A nanobody against orotate phosphoribosyltransferase

The surface our nanobody covers lies mostly near the C-terminal end of orotate phosphoribosyltransferase, an enzyme of pyrimidine biosynthesis. A helix there runs through small residues into a proline-containing loop and a short strand, with charged side chains on either flank. Every structure and binding outcome we will see comes from a model, and none has been measured.

Here is the target: MSKSASRARLFEIIRRRSFGRGEVTLASGRKSDFYFNLKPTMLDPEGATLLAELTYEALKDDNLDFIGGLEMGAVPLAGALAQISWIKGHPIAAFFVRKKPKEHGAKLAIEGLPRGETLQGKRVVIVEDVTTTGGSAMKAVESVRETGAEVVLVLTMVDREEGATDTFGAAGLPFRSLYKASEFLKA

And here is the starting nanobody: EVQLVESGGGLVQPGGSLRLSCAASGFTFSSYLMSWVRQAPGKGLEWVSYITDDGRDINYADSVKGRFTISRDNSKNTLYLQMNSLRAEDTASYYCARKDKYVPSIHVWGQGTLVTVSS

Co-folded model of the target and the binder:
Amino acid sequence: MSKSASRARLFEIIRRRSFGRGEVTLASGRKSDFYFNLKPTMLDPEGATLLAELTYEALKDDNLDFIGGLEMGAVPLAGALAQISWIKGHPIAAFFVRKKPKEHGAKLAIEGLPRGETLQGKRVVIVEDVTTTGGSAMKAVESVRETGAEVVLVLTMVDREEGATDTFGAAGLPFRSLYKASEFLKA
Amino acid sequence: EVQLVESGGGLVQPGGSLRLSCAASGFTFSSYLMSWVRQAPGKGLEWVSYITDDGRDINYADSVKGRFTISRDNSKNTLYLQMNSLRAEDTASYYCARKDKYVPSIHVWGQGTLVTVSS
């Protein structure tokens, strides 16, 4: 299946399994006319495969060592990419960042590395399933940078177009998306 | 010594165009993401655009998307900003900035070039 055909097929899977219209109240308390929940797509066999393949194609020329992001949304994506990257012959290992510190004031823990290993000196991509303002991803970026890693870019599956471009632009951090919410709103 | 020197600012009427340049010296320009940032009179800094070292990733603030084009010539150590369809709200000092790869709070800034959009 061509890259264009794969993207079109995945769009339909996301539209059917992960996108909805109608008035909703977001966790922030804000009202919205639509929602995304990518978990049904990420955990569908076809959806997981297409997400991993398109993510690999988006990242393969960036000389990356690791892929990860904030739990739980990044975890299925990172795992699936690690598998596809091995199959394709350009390994990219996975990790994730815990959502909350163990103690007040503690840094967010990075999980998935062998004891004694760190991300120091590594080239890392941060991924999200759905991005709103970019604030959650920036917390993961900060925690990864504190290890001495280079965060090369942030990649989201769906950009809600709610300010993330400005957030990452001000931080000097490249931001890519597979899809924008406006694509689904037109359909 | 690391230096970034902006030029190309001036007075322009609404709807007009200007091209800003930023000459870089004292570092390996081709290894860095570069940004344009602006500051309107009495306002804070606003990020305008970035371009990665190899030019593969480019983004714009929503306020300038479709009107401004960032580019770079790594052989000349120069960053550019083509500004079209200028509006009064684009009036600002425009700065070229180099971001650190590891510590986002570390920046090298140029001196700035003033763009005034006025009838």

Numbering is sequential along each chain, not by an antibody scheme. Each step makes one swap in the incumbent, the best binder design so far.

We begin with p.Leu33Phe in CDR1, where the leucine rests against the target's Gly172 and Pro174. Predicted affinity falls far below the incumbent's. The model cannot place the variant with confidence, so we have no new contacts to read. Presumably the ring is too bulky for a spot so near the target's backbone.

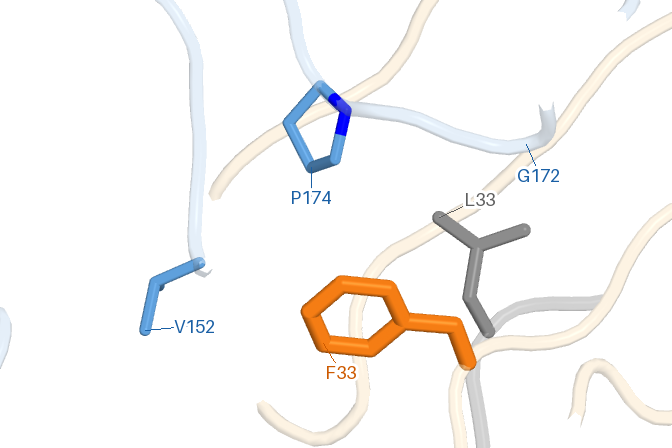
The p.Leu33Phe swap near target Gly172 and Pro174, with the old side chain gray, the new one orange and target residues blue. Only one of the repeated predictions is pictured each time, with dashes for its possible hydrogen bonds; the text counts only contacts that most of the models share.

Next comes p.Arg56Phe in CDR2. The arginine forms a salt bridge with target Asp62 and a hydrogen bond to the backbone of Asp61, though it also lies near the like-charged Arg176. The substitution is predicted to reduce affinity sharply. No reliable binding geometry emerges, plausibly because phenylalanine can supply neither polar interaction.

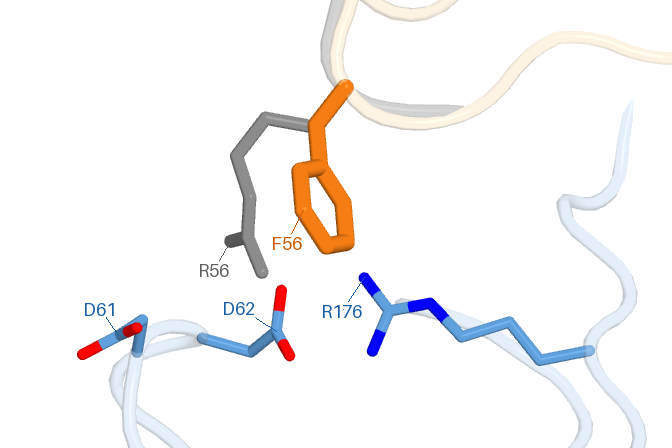
The p.Arg56Phe swap, overlaid on the incumbent's pose, with target Asp61, Asp62 and Arg176.

Also in CDR2, consider p.Tyr50Ala. The tyrosine lies against the target's Gly169, Leu173 and Pro174 and hydrogen-bonds to the backbone of Phe175. With this swap, the complex is expected to be much less stable. Its arrangement becomes uncertain, and we can infer that a methyl group leaves a gap where the ring was.

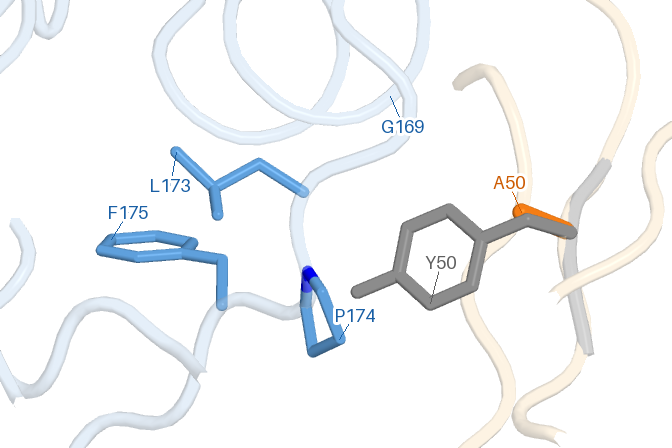
The p.Tyr50Ala swap, overlaid on the incumbent's pose, with target Gly169, Leu173, Pro174 and Phe175.

In CDR3 we try p.Lys99Gly. The lysine hydrogen-bonds to the backbone of target Ala170 and touches Gly172. Of the two designs, the better predicted binder is the variant, which becomes the incumbent. Glycine makes no persistent contact with the target, so the contacts don't explain the gain. Perhaps tucking a charge into the interface cost more than its hydrogen bond repaid.

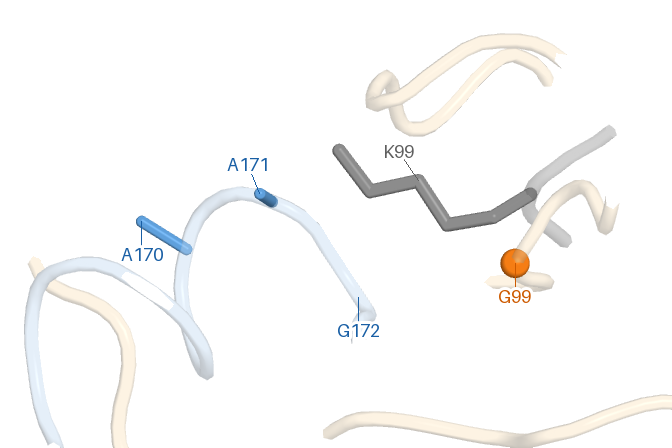
The p.Lys99Gly swap with target Ala170, Ala171 and Gly172.

Further along CDR3 is p.Val103Ile, at a valine that only grazes target Arg145. Predicted affinity stays about where it was, and we keep the incumbent. Isoleucine finds no lasting contact, so its extra carbon apparently has nothing to meet.

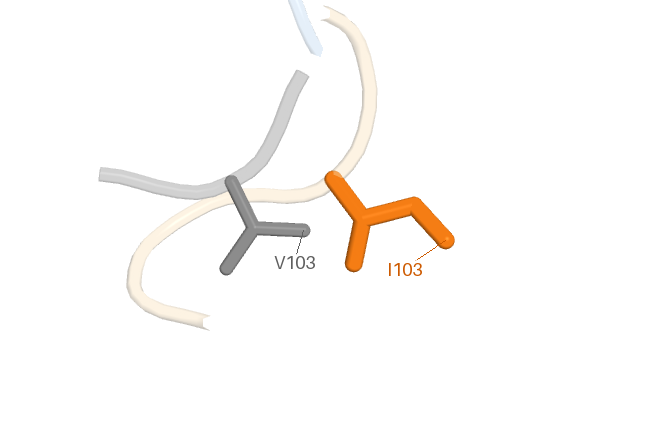
The p.Val103Ile swap, with no target residue near enough to be drawn.

Now take p.Lys101Arg, in the same loop. The lysine just brushes the target's Arg145, Glu150 and Val151. This substitution lowers the modelled affinity and is dropped. Arginine leans on Glu150 and forms a salt bridge with it, but also comes near target Arg123. Its broader charged group may fit poorly between the attractive and repulsive neighbours.

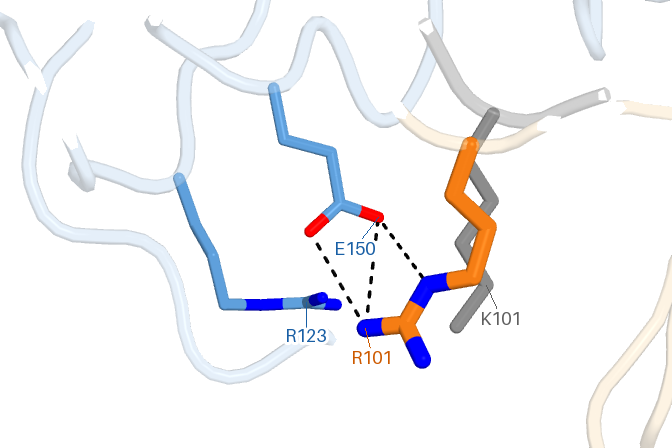
The p.Lys101Arg swap with target Arg123 and Glu150.

Back in CDR2, we have p.Asn59Tyr. The asparagine sits against target Thr165 and hydrogen-bonds to the backbone of Phe175. If the binder takes this swap, the computed complex is far less stable. The model settles on no dependable placement. A large ring probably cannot fit where a compact amide reaches the backbone.

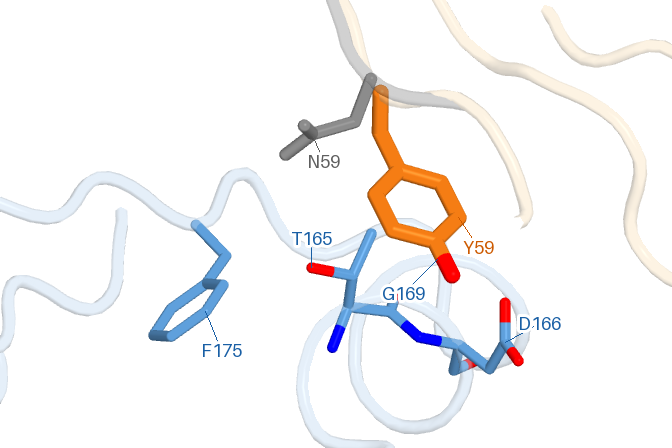
The p.Asn59Tyr swap, overlaid on the incumbent's pose, with target Thr165, Asp166, Gly169 and Phe175.

With p.Tyr50Ser we return to the ring that covers target Gly169, Leu173 and Pro174 and bonds to Phe175. Between the two, the incumbent is by far the better predicted binder. Once more we cannot say how the variant sits. Serine keeps a hydroxyl, but likely lacks the reach to use it and, like alanine, the bulk to fill the space.

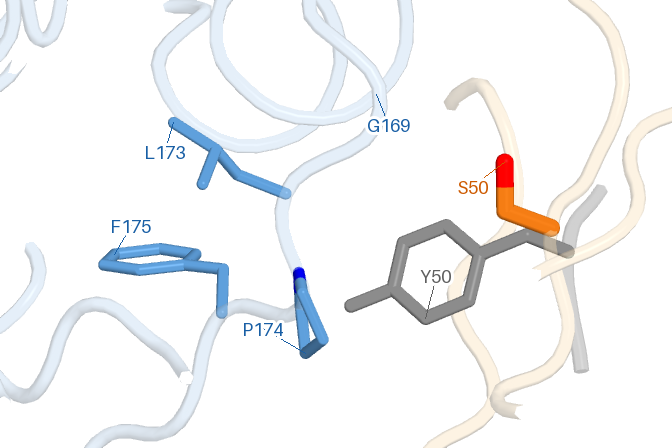
The p.Tyr50Ser swap with target Gly169, Leu173, Pro174 and Phe175.

The next step, p.Leu33Val, shortens the side chain that meets target Gly172 and Pro174. Computed affinity drops steeply, and the binder's position is left in doubt. Since a larger and a smaller hydrophobic residue both fare badly, this spot seems to need leucine's particular length and shape.

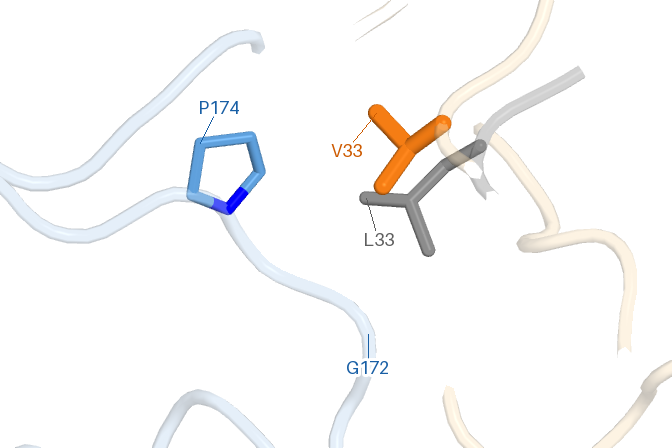
The p.Leu33Val swap with target Gly172 and Pro174.

Then there is p.Val103Lys, at the valine that skims target Arg145. The substitution is predicted to enhance affinity, and we carry it forward alongside Gly99. Lysine lies against Arg145. Both are positive, so attraction between them is no explanation; more likely the long chain reaches a surface that valine and isoleucine largely miss.

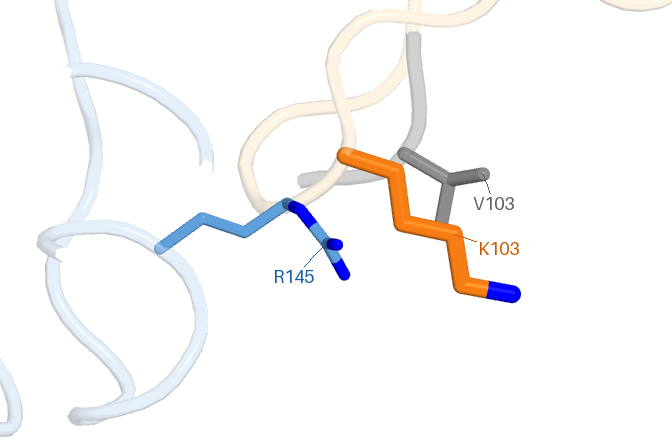
The p.Val103Lys swap with target Arg145.

Staying in CDR3, we try p.Ile106Tyr. The isoleucine has only a light touch on the target stretch from Gly169 to Gly172. Given this swap, the complex is expected to be more stable, and the variant takes over as incumbent. Tyrosine lies over Ala170 and Gly172 and hydrogen-bonds to the backbone of Gly169 and Gly172. Such small residues leave the main chain exposed, which probably suits a flat ring with a polar tip.

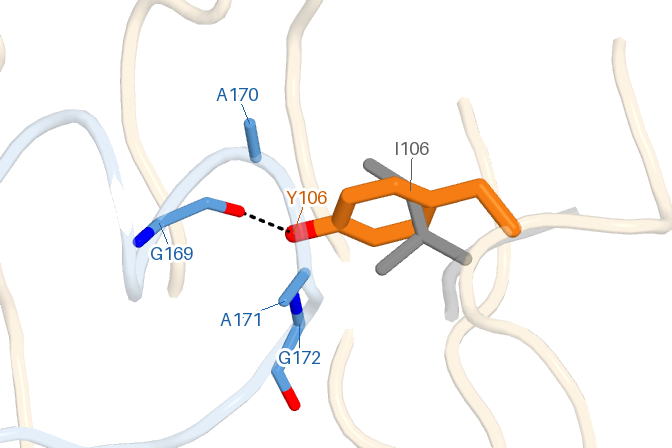
The p.Ile106Tyr swap with target Gly169, Ala170, Ala171 and Gly172.

Now consider p.Arg56Trp. In this incumbent the arginine touches target Asp61, bonds to its backbone and pairs with Asp62, with Arg176 still nearby. Of the pair, the model favors the incumbent as the tighter binder. Tryptophan holds no consistent contact with the target. Together with the phenylalanine result, this suggests that aromatic bulk cannot replace a positive charge beside these aspartates.

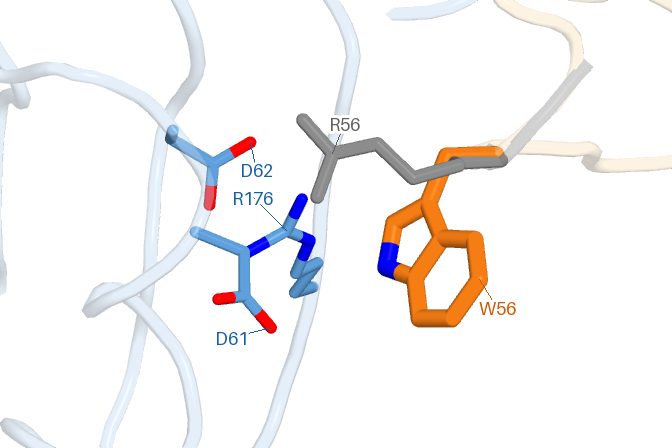
The p.Arg56Trp swap with target Asp61, Asp62 and Arg176.

Nearby in CDR2 is p.Thr52Leu, where the threonine touches target Pro174. Predicted affinity declines, so the threonine stays. Leucine still meets Pro174, but the binder's Arg56 loses its hydrogen bond and close fit with target Asp61. The binder's Asp57 also moves away from target Asp62 and settles against Arg176. The larger side chain appears to nudge the loop, at a net cost.

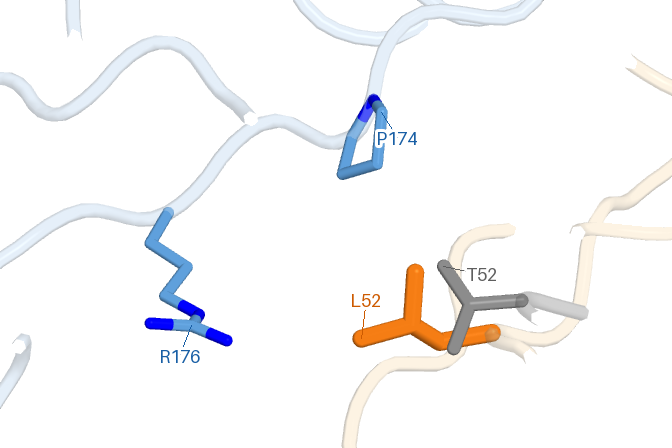
The p.Thr52Leu swap with target Pro174 and Arg176.

We turn to p.Tyr50Gln, at the tyrosine that spans target Gly169, Leu173 and Pro174 and bonds to Phe175. The substitution weakens modelled binding and is set aside. Glutamine hydrogen-bonds to the backbone of Leu173, but the ring's contacts are gone. New contacts from binder Asp57 to target Arg176 and from binder Tyr102 to target Gly148 do not make up the difference. Glutamine's length may explain why the loss is milder than with alanine or serine.

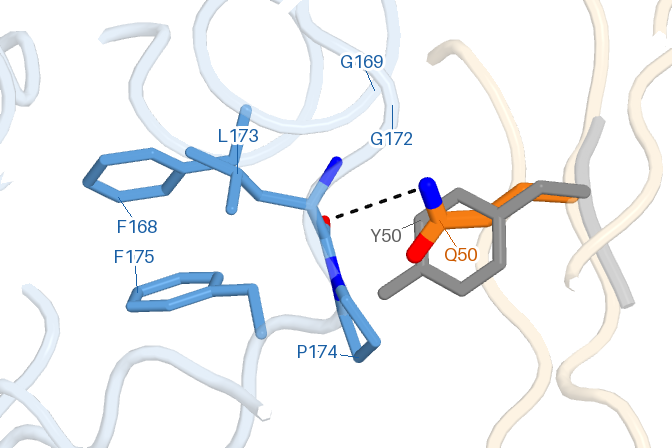
The p.Tyr50Gln swap with target Gly169, Leu173, Pro174 and Phe175.

Now look at p.Lys101Glu. In the current incumbent, this lysine rests on target Glu150 and forms a salt bridge with it, makes a backbone hydrogen bond with Arg145, and lies near Arg123. With glutamate here, the complex is predicted to be much less stable, and we keep the lysine. The salt bridge gives way to two neighbouring negative charges, the likely cause. Elsewhere, binder Asp57 and Tyr106 gain contact with target Arg176 and Ala171, respectively, while binder Arg56 fits less closely against target Asp61.

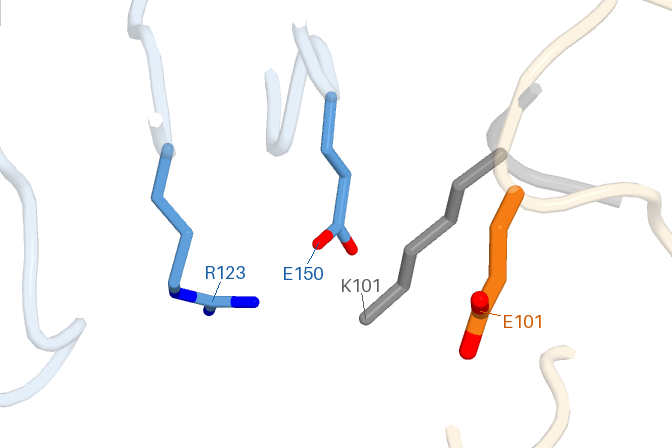
The p.Lys101Glu swap with target Arg123 and Glu150.

The best design overall carries p.Lys99Gly, p.Val103Lys and p.Ile106Tyr, all in CDR3. It is predicted to bind far better than the starting nanobody, and the model is confident of its interface.

Its sequence is: EVQLVESGGGLVQPGGSLRLSCAASGFTFSSYLMSWVRQAPGKGLEWVSYITDDGRDINYADSVKGRFTISRDNSKNTLYLQMNSLRAEDTASYYCARGDKYKPSYHVWGQGTLVTVSS

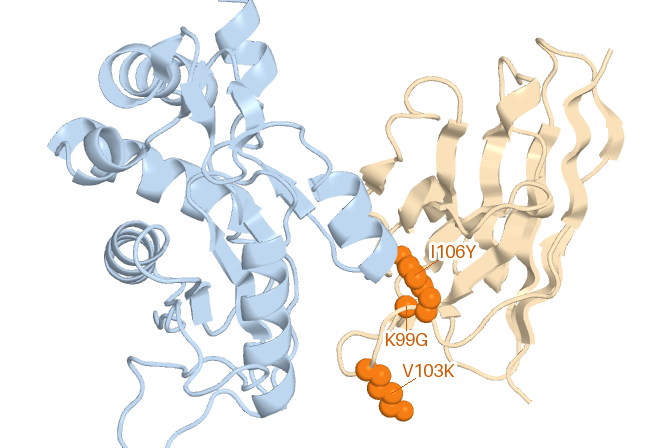
The whole final complex, with the target pale blue, the binder pale orange and the side chains that differ from the start as orange spheres.

So what does this target want? The predictions favor close, well-sized coverage of its stretch from Thr165 to Phe175. On the binder, that means leucine at 33 and threonine at 52 against the proline, tyrosines at 50 and 106 to combine a broad ring with bonds to the target's backbone, and a compact asparagine at 59. Framework Trp47 and CDR3 Tyr102 also carry contacts, though neither was varied.

On the flanks, the predictions favor Arg56 facing target Asp62 and Lys101 facing target Glu150, while the untested Asp57 pairs with target Arg176. They also prefer glycine to lysine at 99 and lysine to valine at 103, although neither position holds a steady contact in the final complex.

They count against resizing Leu33, trimming Tyr50, enlarging Thr52 or Asn59, putting an aromatic ring at 56, and replacing Lys101 with either an acid or the bulkier arginine.